# Side-chain changes in a minibinder against a Methanoplanus GON domain-containing protein

The target was a GON domain-containing protein from Methanoplanus, possibly a single domain of it. Its binding site consisted largely of loops, flanked by helical residues, and was addressed by an 84-residue minibinder.

Target sequence: MKDSEFTSYCGLYCPDCIHFRNNHSPVAYQLKKELGRADFFKYSSVRSHPVPEYEDFDKFIAVLDRLIAHQCRYGCRKVGSCIYSGGEPCPVVRCCQEKGYSGCWECENFRDCDKFDVIRKFCGESNVKNLELIKIYGPEKWVEKRHPFYRWD

Starting binder sequence: GEVEELLEKYSDLFTPKAIEIFRKADKVKKKYGSKYLNGNALLRALKEIGIPEEDAVKLADKLVDNKMSFEEFIEKAAEVKRAQ

Co-folded model of the target and the binder:
């Protein structure tokens, strides 16, 4: 697997993404199936008074459905979108393709680009710092030096 | 178009949610080109109609690798579903 295939246009490494080829989606799927076999929707509604957590069973299943759905297999280089673009073609990918860029590291203005607002909440400035690394080391060799995908602070 | 005709043809095999995902994918393909077919969303739709994970991945991989047209993808999904 070439690192350049999974070097995103915006300076994140797809294999670091929580959604990328994850193991929790198939586990969530199996759990949901087993709860359905046990008719747990009915059971949880009857037992909600002695077990108050069962009042949230519908919300729990909604979360499982998101976990099942949110598995990324292909990355944005292959399909032009990702989980964070909401299933729409990614504006970052489109911008780079219209300009003939292999990624945002080729843009003079990547340091101040508003198209990164979608990811800023979870990656902070990591993607911009990574774009600097990609400029220096190239899309195949930057990965060993990369900043974290997720910055919760 | 041809995709809408296929979706109507297979409406009894597919769920309403999967049909909406396929229909949206066709609109994206027409507007932006087949490179923007969201293979991740299409994989989800295949699993939602009950296609086993292994078969769903094989179909989605072929589509994303441009080894199958979207129309062929829908036809094959219907074949796999019907064989269950």
């Amino acid at each position: 697997m070439k690192d350049s295939e999974f070097t995103s246009y915006c300076g994140l490494y797809c294999p670091d993404c929580i959604h990328f080829r994850n193991n929790h989606s198939p586990v969530a799927y199996q759990l949901k199936k087993e709860l359905g076999r046990a008719d747990f929707f009915k059971y949880s509604s009857v037992r909600s008074h002695p077990v108050p957590e069962y009042e949230d069973f519908d919300k729990f299943i909604a979360v499982l459905d998101r976990l099942i759905a949110h598995q990324c297999r292909y990355g944005c280089r292959k399909v032009g979108s990702c989980i964070y673009s909401g299933g729409e073609p990614c504006p970052v990918v489109r911008c780079c393709q219209e300009k003939g860029y292999s990624g945002c590291w080729e843009c003079e203005n990547f340091r101040d680009c508003d198209k990164f607002d979608v990811i800023r909440k979870f990656c902070g400035e990591s993607n911009v710092k990574n774009l600097e690394l990609i400029k220096i080391y190239g899309p195949e060799k930057w990965v060993e030096k990369r900043h974290p995908f997720y910055r919760w602070d | 178009g041809e995709v809408e005709e296929l979706l109507e043809k297979y409406s009894d095999l597919f769920t309403p949610k999967a049909i909406e995902i396929f229909r949206k994918a066709d609109k994206v393909k027409k507007k932006y080109g087949s490179k923007y077919l969201n293979g991740n969303a299409l994989l989800r739709a295949l699993k939602e109609i009950g296609i086993p994970e292994e078969d769903a991945v094989k179909l989605a991989d072929k589509l994303v690798d441009n080894k199958m047209s979207f129309e062929e993808f829908i036809e094959k999904a219907a074949e796999v579903k019907r064989a269950q």

All structures and effects on binding described here came from computation, not from measurement.

In the starting model, binder helix 2 and the following loop lay against target Gly80, Glu88, Pro89, Arg94 and Gln97. Helix 3 met target Ala69 and the stretch from Cys72 to Tyr74, while helix 4 contacted target Arg73, Tyr74, Lys78 and Val79. Each round made one change to the current lead, the best design up to that point, and was judged against it.

## Round 1: Ser34Lys

Binder Ser34, a loop residue with no lasting target contact, was changed to lysine. This was predicted to be strongly advantageous, and the variant became the current lead. Lys34 also lacked a stable partner, but the hydrogen bond to target Gln97 passed from binder Tyr36 to Lys35, suggesting an indirect effect on how the loop sat.

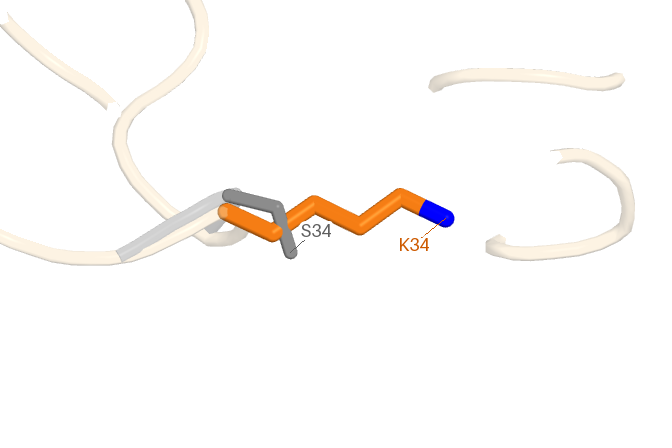
Ser34Lys, with the old side chain gray and the new one orange; target residues, blue in the close-ups, are too distant to appear here. These views use one predicted model apiece and draw its polar contacts as dashes; some don't hold up in repeat predictions, and the text doesn't count them.

## Round 2: Val57Ile

Val57 in binder helix 4, which rested against target Arg73, was replaced by isoleucine. The change was predicted to be advantageous and was carried forward. Ile57 kept that contact, while binder Tyr36 gained packing with target Val93, and binder Asn40 with target Tyr74. The extra carbon may have fitted the aliphatic stem of Arg73 more closely.

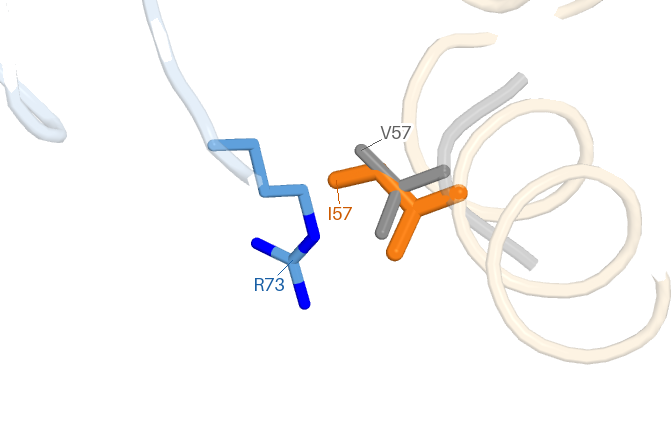
Val57Ile beside target Arg73.

## Round 3: Tyr36Asn

Asparagine replaced binder loop residue Tyr36, which lay across target Gly80, Pro89, Val93 and Arg94. The substitution was predicted to be severely damaging. Asn36 formed a backbone hydrogen bond to target Ser81 but retained none of the ring's packing, a loss that the polar contact apparently could not offset.

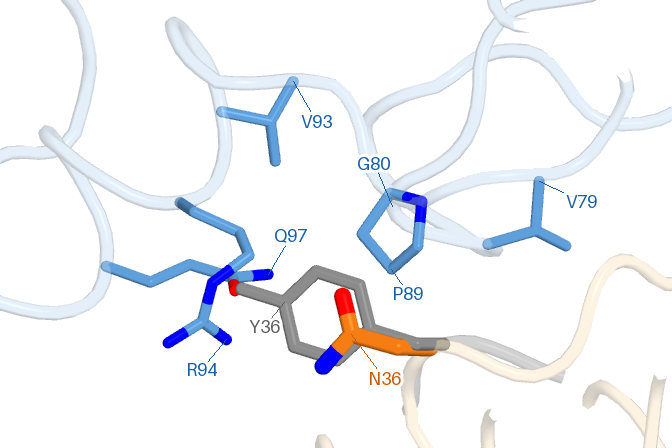
Tyr36Asn with target Gly80, Pro89, Val93, Arg94 and their neighbours.

## Round 4: Leu37Val

Binder Leu37, a loop residue that only grazed target Val79, was shortened to valine. A strongly damaging effect was predicted. Val37 still grazed Val79, but binder Lys24 lost its salt bridge to target Glu88, and binder Lys35 its packing with target Gln97. Binder Tyr36 exchanged target Val93 for Gln97. Leucine may therefore have helped position the surrounding interface.

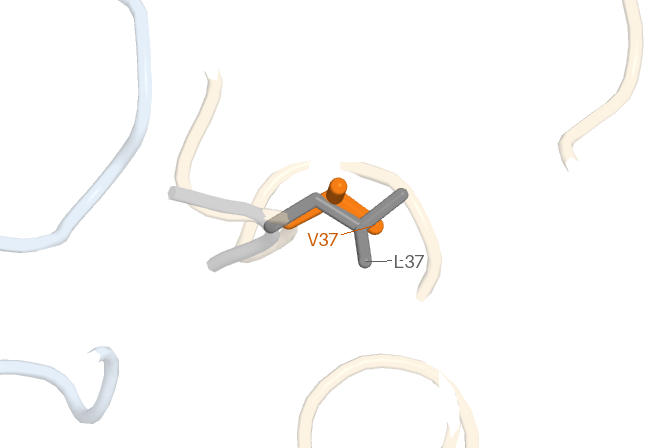
Leu37Val, with no target residue near enough to be shown.

## Round 5: Tyr32Gln

In binder helix 2, Tyr32 leaned on target Pro89 and Arg94. Its replacement by glutamine was predicted to be damaging. Gln32 still met Pro89 and now hydrogen-bonded to Arg94, while binder Tyr36 lost target Val93. A flat ring against the arginine seemed to serve better than a hydrogen bond to it.

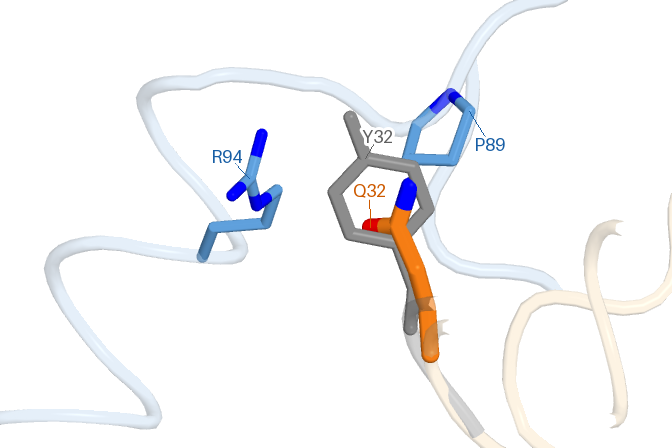
Tyr32Gln next to target Pro89 and Arg94.

## Round 6: Tyr36Arg

Binder Tyr36, which covered target Gly80, Pro89, Val93 and Arg94, was changed to arginine. This was predicted to be highly damaging. Arg36 touched Pro89 and hydrogen-bonded to target Gln97, but binder Lys24 and Lys35 lost their respective contacts with target Glu88 and Gln97. A long, flexible chain was probably a poor substitute for the ring's broad face.

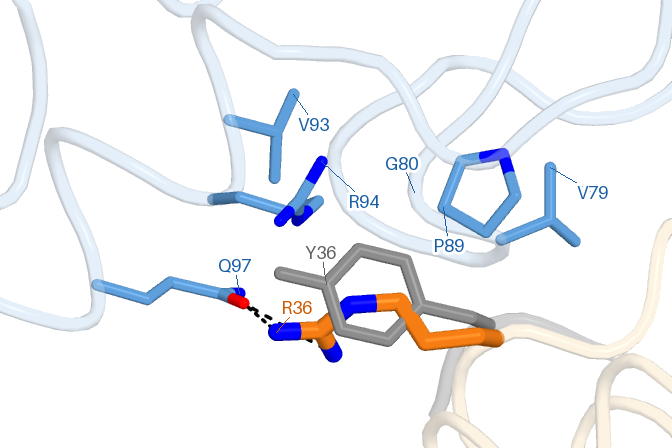
Tyr36Arg with nearby target residues, including Pro89, Val93, Arg94 and Gln97.

## Round 7: Ile57Leu

Binder Ile57, in contact with target Arg73, was exchanged for its isomer leucine. The exchange was predicted to be damaging, so isoleucine stayed. Leu57 also packed against Arg73, and the contacts did not explain the difference. Together with the valine result, this suggested that both size and branching mattered.

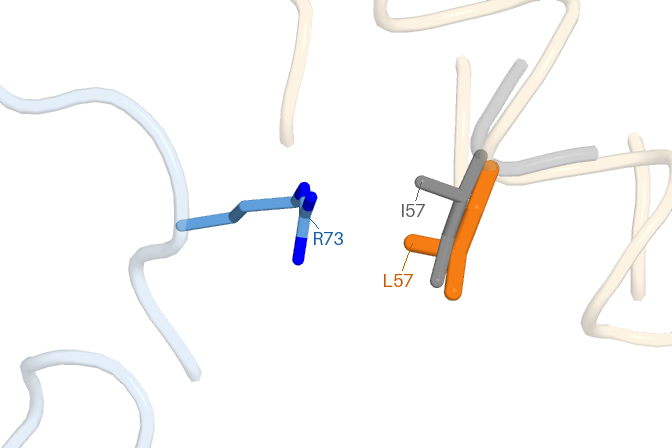
Ile57Leu beside target Arg73.

## Round 8: Asn40Tyr

Asn40 in binder helix 3 sat against target Cys72 and Tyr74 and hydrogen-bonded to the backbone of Arg73 and Tyr74. Tyrosine in its place was predicted to be severely damaging. The variant could not be placed reliably on the target, so its contacts were unknown. The ring was probably too bulky and unable to reproduce the amide's hydrogen bonds.

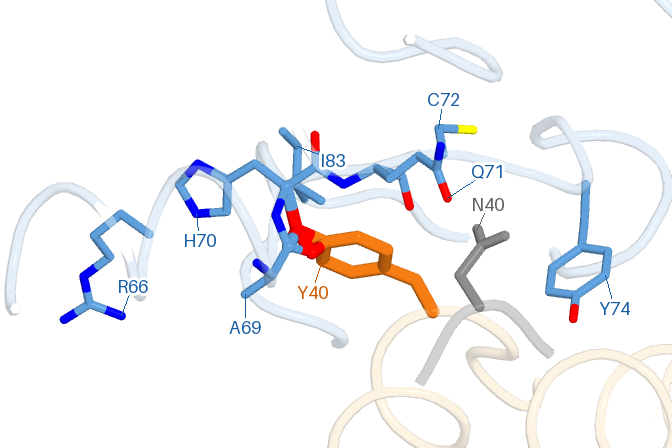
Asn40Tyr among target residues including Ala69, His70, Gln71, Cys72 and Tyr74.

## Round 9: Asn40Leu

Leucine was next substituted for binder Asn40, the hydrogen-bonding partner of the target backbone at Arg73 and Tyr74. It too was predicted to be severely damaging, and no dependable arrangement of the complex emerged. Because leucine is close to asparagine in size but nonpolar, the result pointed to a need for the amide's hydrogen bonds.

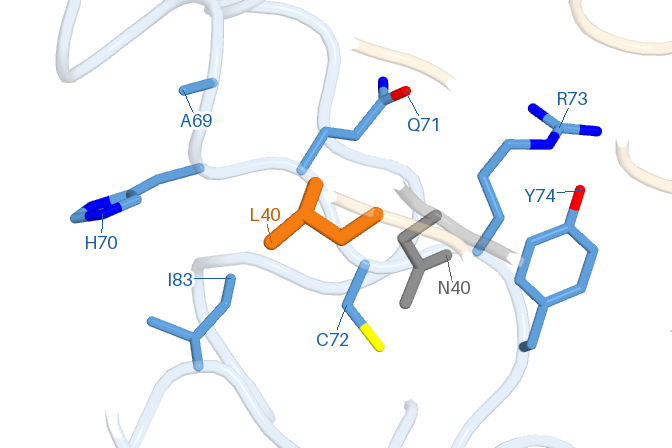
Asn40Leu with target Ala69 through Tyr74 and Ile83.

## Round 10: Lys35Glu

The charge of binder loop residue Lys35, which lay against target Gln97, was reversed with glutamate. The reversal was predicted to be damaging. Glu35 made only glancing contact with target Lys78, Val79, Gly80 and Gln97, and binder Tyr36 lost target Val93. The shorter, acidic side chain may have seated the loop less well, although length and charge could not be separated.

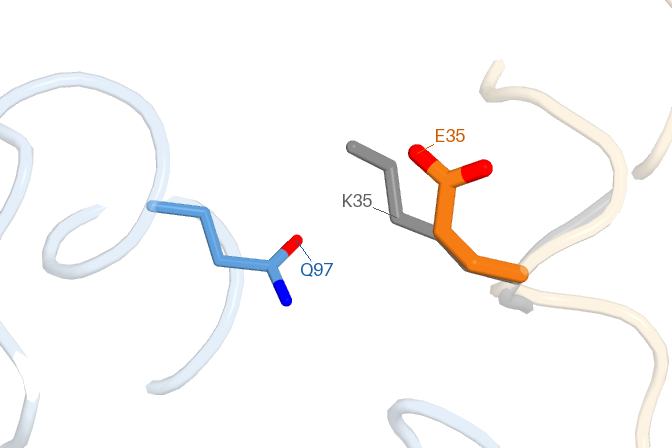
Lys35Glu near target Gln97.

## Round 11: Tyr36Glu

Glutamate took the place of binder Tyr36 over target Gly80, Pro89, Val93 and Arg94. The predicted effect was strongly damaging. Glu36 retained only Pro89, and packing was also lost between binder Lys35 and target Gln97 and between binder Asn40 and target Tyr74. A carboxylate probably suited this largely nonpolar patch poorly, despite the nearby arginine.

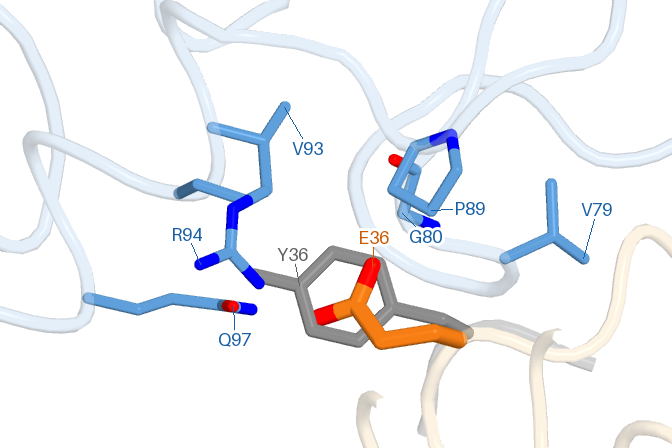
Tyr36Glu with target Val79, Gly80, Pro89, Val93, Arg94 and Gln97.

## Round 12: Ala60Val

Ala60 in binder helix 4, which touched target Tyr74, was enlarged to valine. Predicted to be advantageous, the change entered the current lead. Val60 remained against Tyr74, although binder Val64 lost its packing with target Lys78 and Val79. A snugger hydrophobic fit to the tyrosine ring may have outweighed those losses.

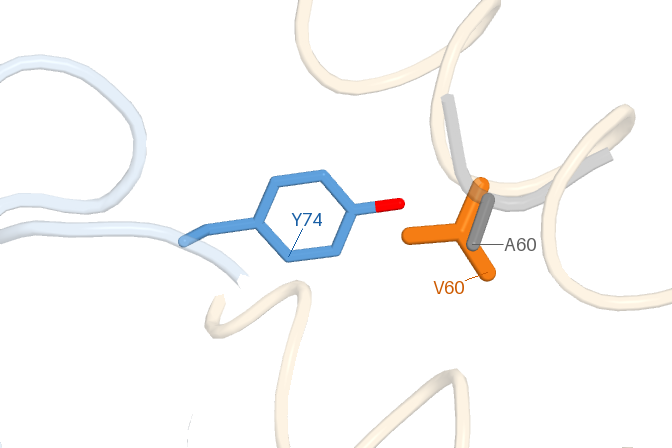
Ala60Val beside target Tyr74.

## Round 13: Asn66Gly

Binder Asn66, in a loop and without a persistent target partner, was changed to glycine. This was predicted to be damaging. Gly66 had no persistent partner either, so the contacts offered no explanation. Glycine's greater backbone freedom might have loosened the loop following helix 4.

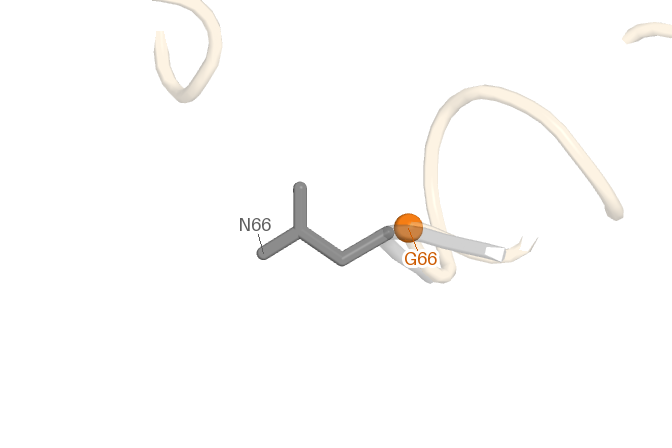
Asn66Gly, with no target residue close enough to appear.

## Round 14: Lys35Leu

In the current lead, binder Lys35 hydrogen-bonded to the backbone of target Arg77 as well as lying against Gln97. Changing it to leucine was predicted to be highly damaging. Leu35 preserved the Gln97 packing, but its side chain could not donate a hydrogen bond, and the missing link to Arg77 was a likely cause.

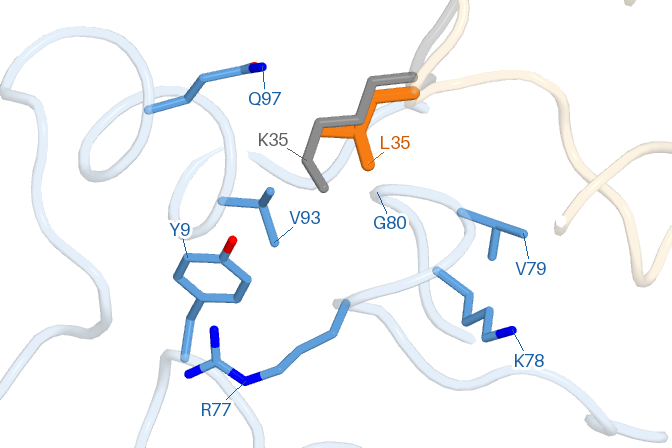
Lys35Leu with surrounding target residues, including Tyr9, Arg77, Val93 and Gln97.

## Round 15: Lys35Arg

Arginine replaced binder Lys35 between the target Arg77 backbone and Gln97. The change was predicted to be strongly damaging. Arg35 kept the Gln97 contact but not the Arg77 hydrogen bond; binder Tyr36 lost target Val93, while binder Val64 regained target Val79. Positive charge alone appeared insufficient, perhaps because the broader guanidinium group could not sit where lysine's amine had.

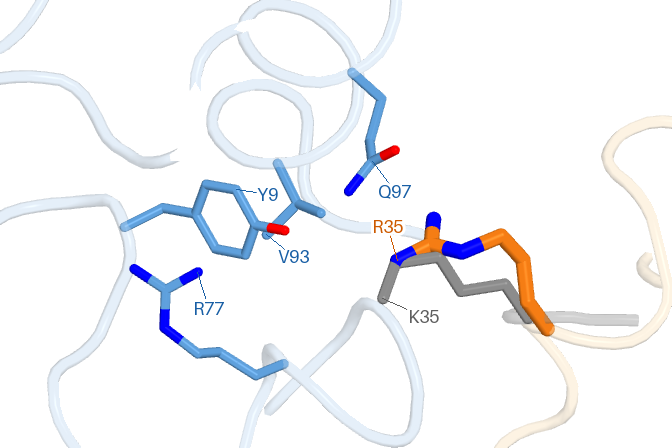
Lys35Arg with target Tyr9, Arg77, Val93 and Gln97.

## Round 16: Val60Tyr

Binder Val60, which rested on target Tyr74, was changed to tyrosine. A severely damaging effect was predicted. The binder's position on the target became uncertain, leaving no contacts to interpret. The space that accommodated alanine or valine was probably too small for an aromatic ring.

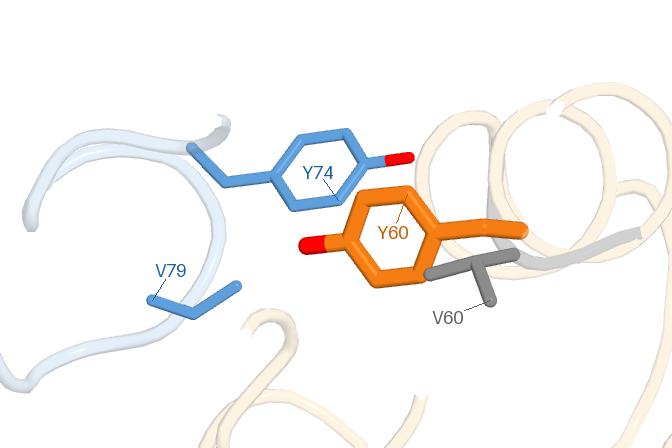
Val60Tyr superimposed on the current lead's pose, with target Tyr74 and Val79.

## Round 17: Val60Leu

Leucine was substituted for binder Val60, opposite target Tyr74. It was predicted to be highly damaging, and valine was retained. Leu60 still met Tyr74, and binder Val64 recovered target Lys78 and Val79, but binder Asn40 lost its Tyr74 packing. The longer side chain may have disturbed the fit around that ring, which seemed to matter more than the recovered contacts.

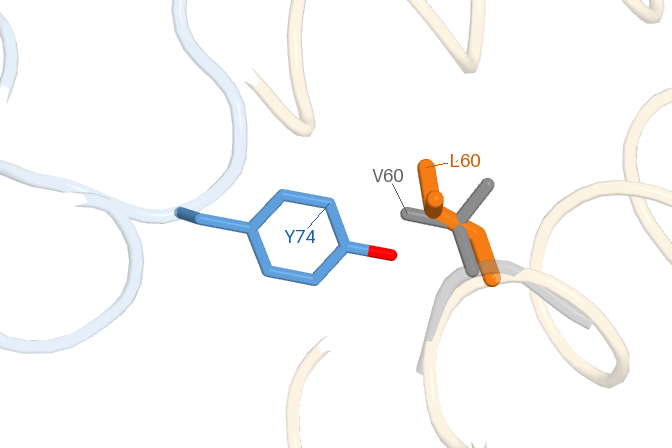
Val60Leu beside target Tyr74.

## Round 18: Tyr36Ala

Binder Tyr36, spanning target Gly80, Pro89, Val93 and Arg94, was changed to alanine. Removing the ring was predicted to be severely damaging. Ala36 reached only Pro89, and binder Lys35 lost both its hydrogen bond to target Arg77 and its packing with Gln97. The tyrosine thus appeared both to cover the target patch and to support its neighbour.

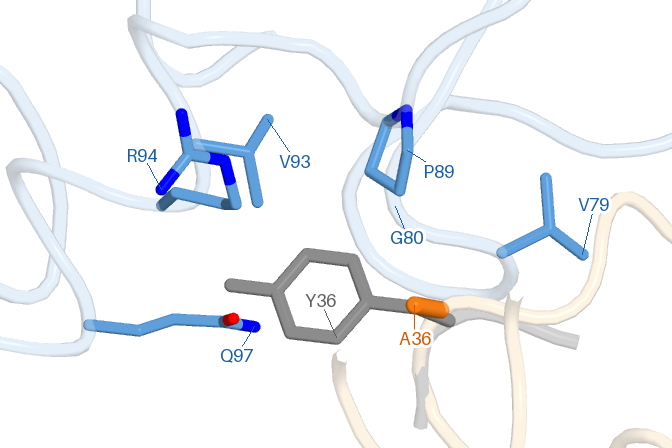
Tyr36Ala with target Gly80, Pro89, Val93, Arg94 and adjacent residues.

## The final design and the target's preferences

The best design was the lead established in round 12, Ser34Lys+Val57Ile+Ala60Val. Together these changes were predicted to be strongly advantageous relative to the start, and the interface was modelled with confidence.

Final binder sequence: GEVEELLEKYSDLFTPKAIEIFRKADKVKKKYGKKYLNGNALLRALKEIGIPEEDAIKLVDKLVDNKMSFEEFIEKAAEVKRAQ

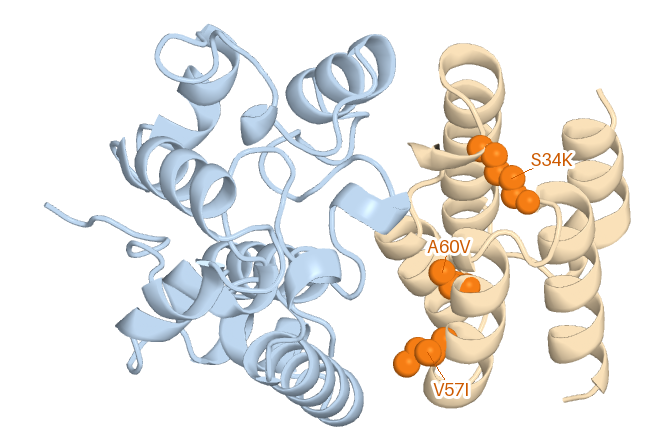
The final complex, with the target pale blue, the binder pale orange and the side chains changed by Ser34Lys+Val57Ile+Ala60Val as orange spheres.

The predictions favored three anchoring side chains on the binder. Tyr36 supplied a broad aromatic face for target Gly80, Pro89, Val93 and Arg94. Asn40 offered a compact amide to the target backbone at Arg73 and Tyr74, and Lys35 extended a slender amine to the backbone of target Arg77. Every replacement tried at these positions was predicted to be damaging, even those of similar size or charge.

On binder helix 4, the predictions favored beta-branched hydrophobic residues of closely matched size: Ile57 against target Arg73 and Val60 against target Tyr74. They also preferred aromatic Tyr32 on the binder, along with Lys34, Leu37 and Asn66 in its loops, although those three made little or no target contact. Salt bridges from binder Lys24, Asp61 and Asp65 to target Glu88, Arg73 and Lys78, respectively, were present in the final model but were not tested directly.

The predictions argued against trading aromatic packing for polar contacts, removing hydrogen bonds to the target backbone, going larger than valine at binder position 60, and assuming that a loop residue could be changed freely because it made little contact with the target.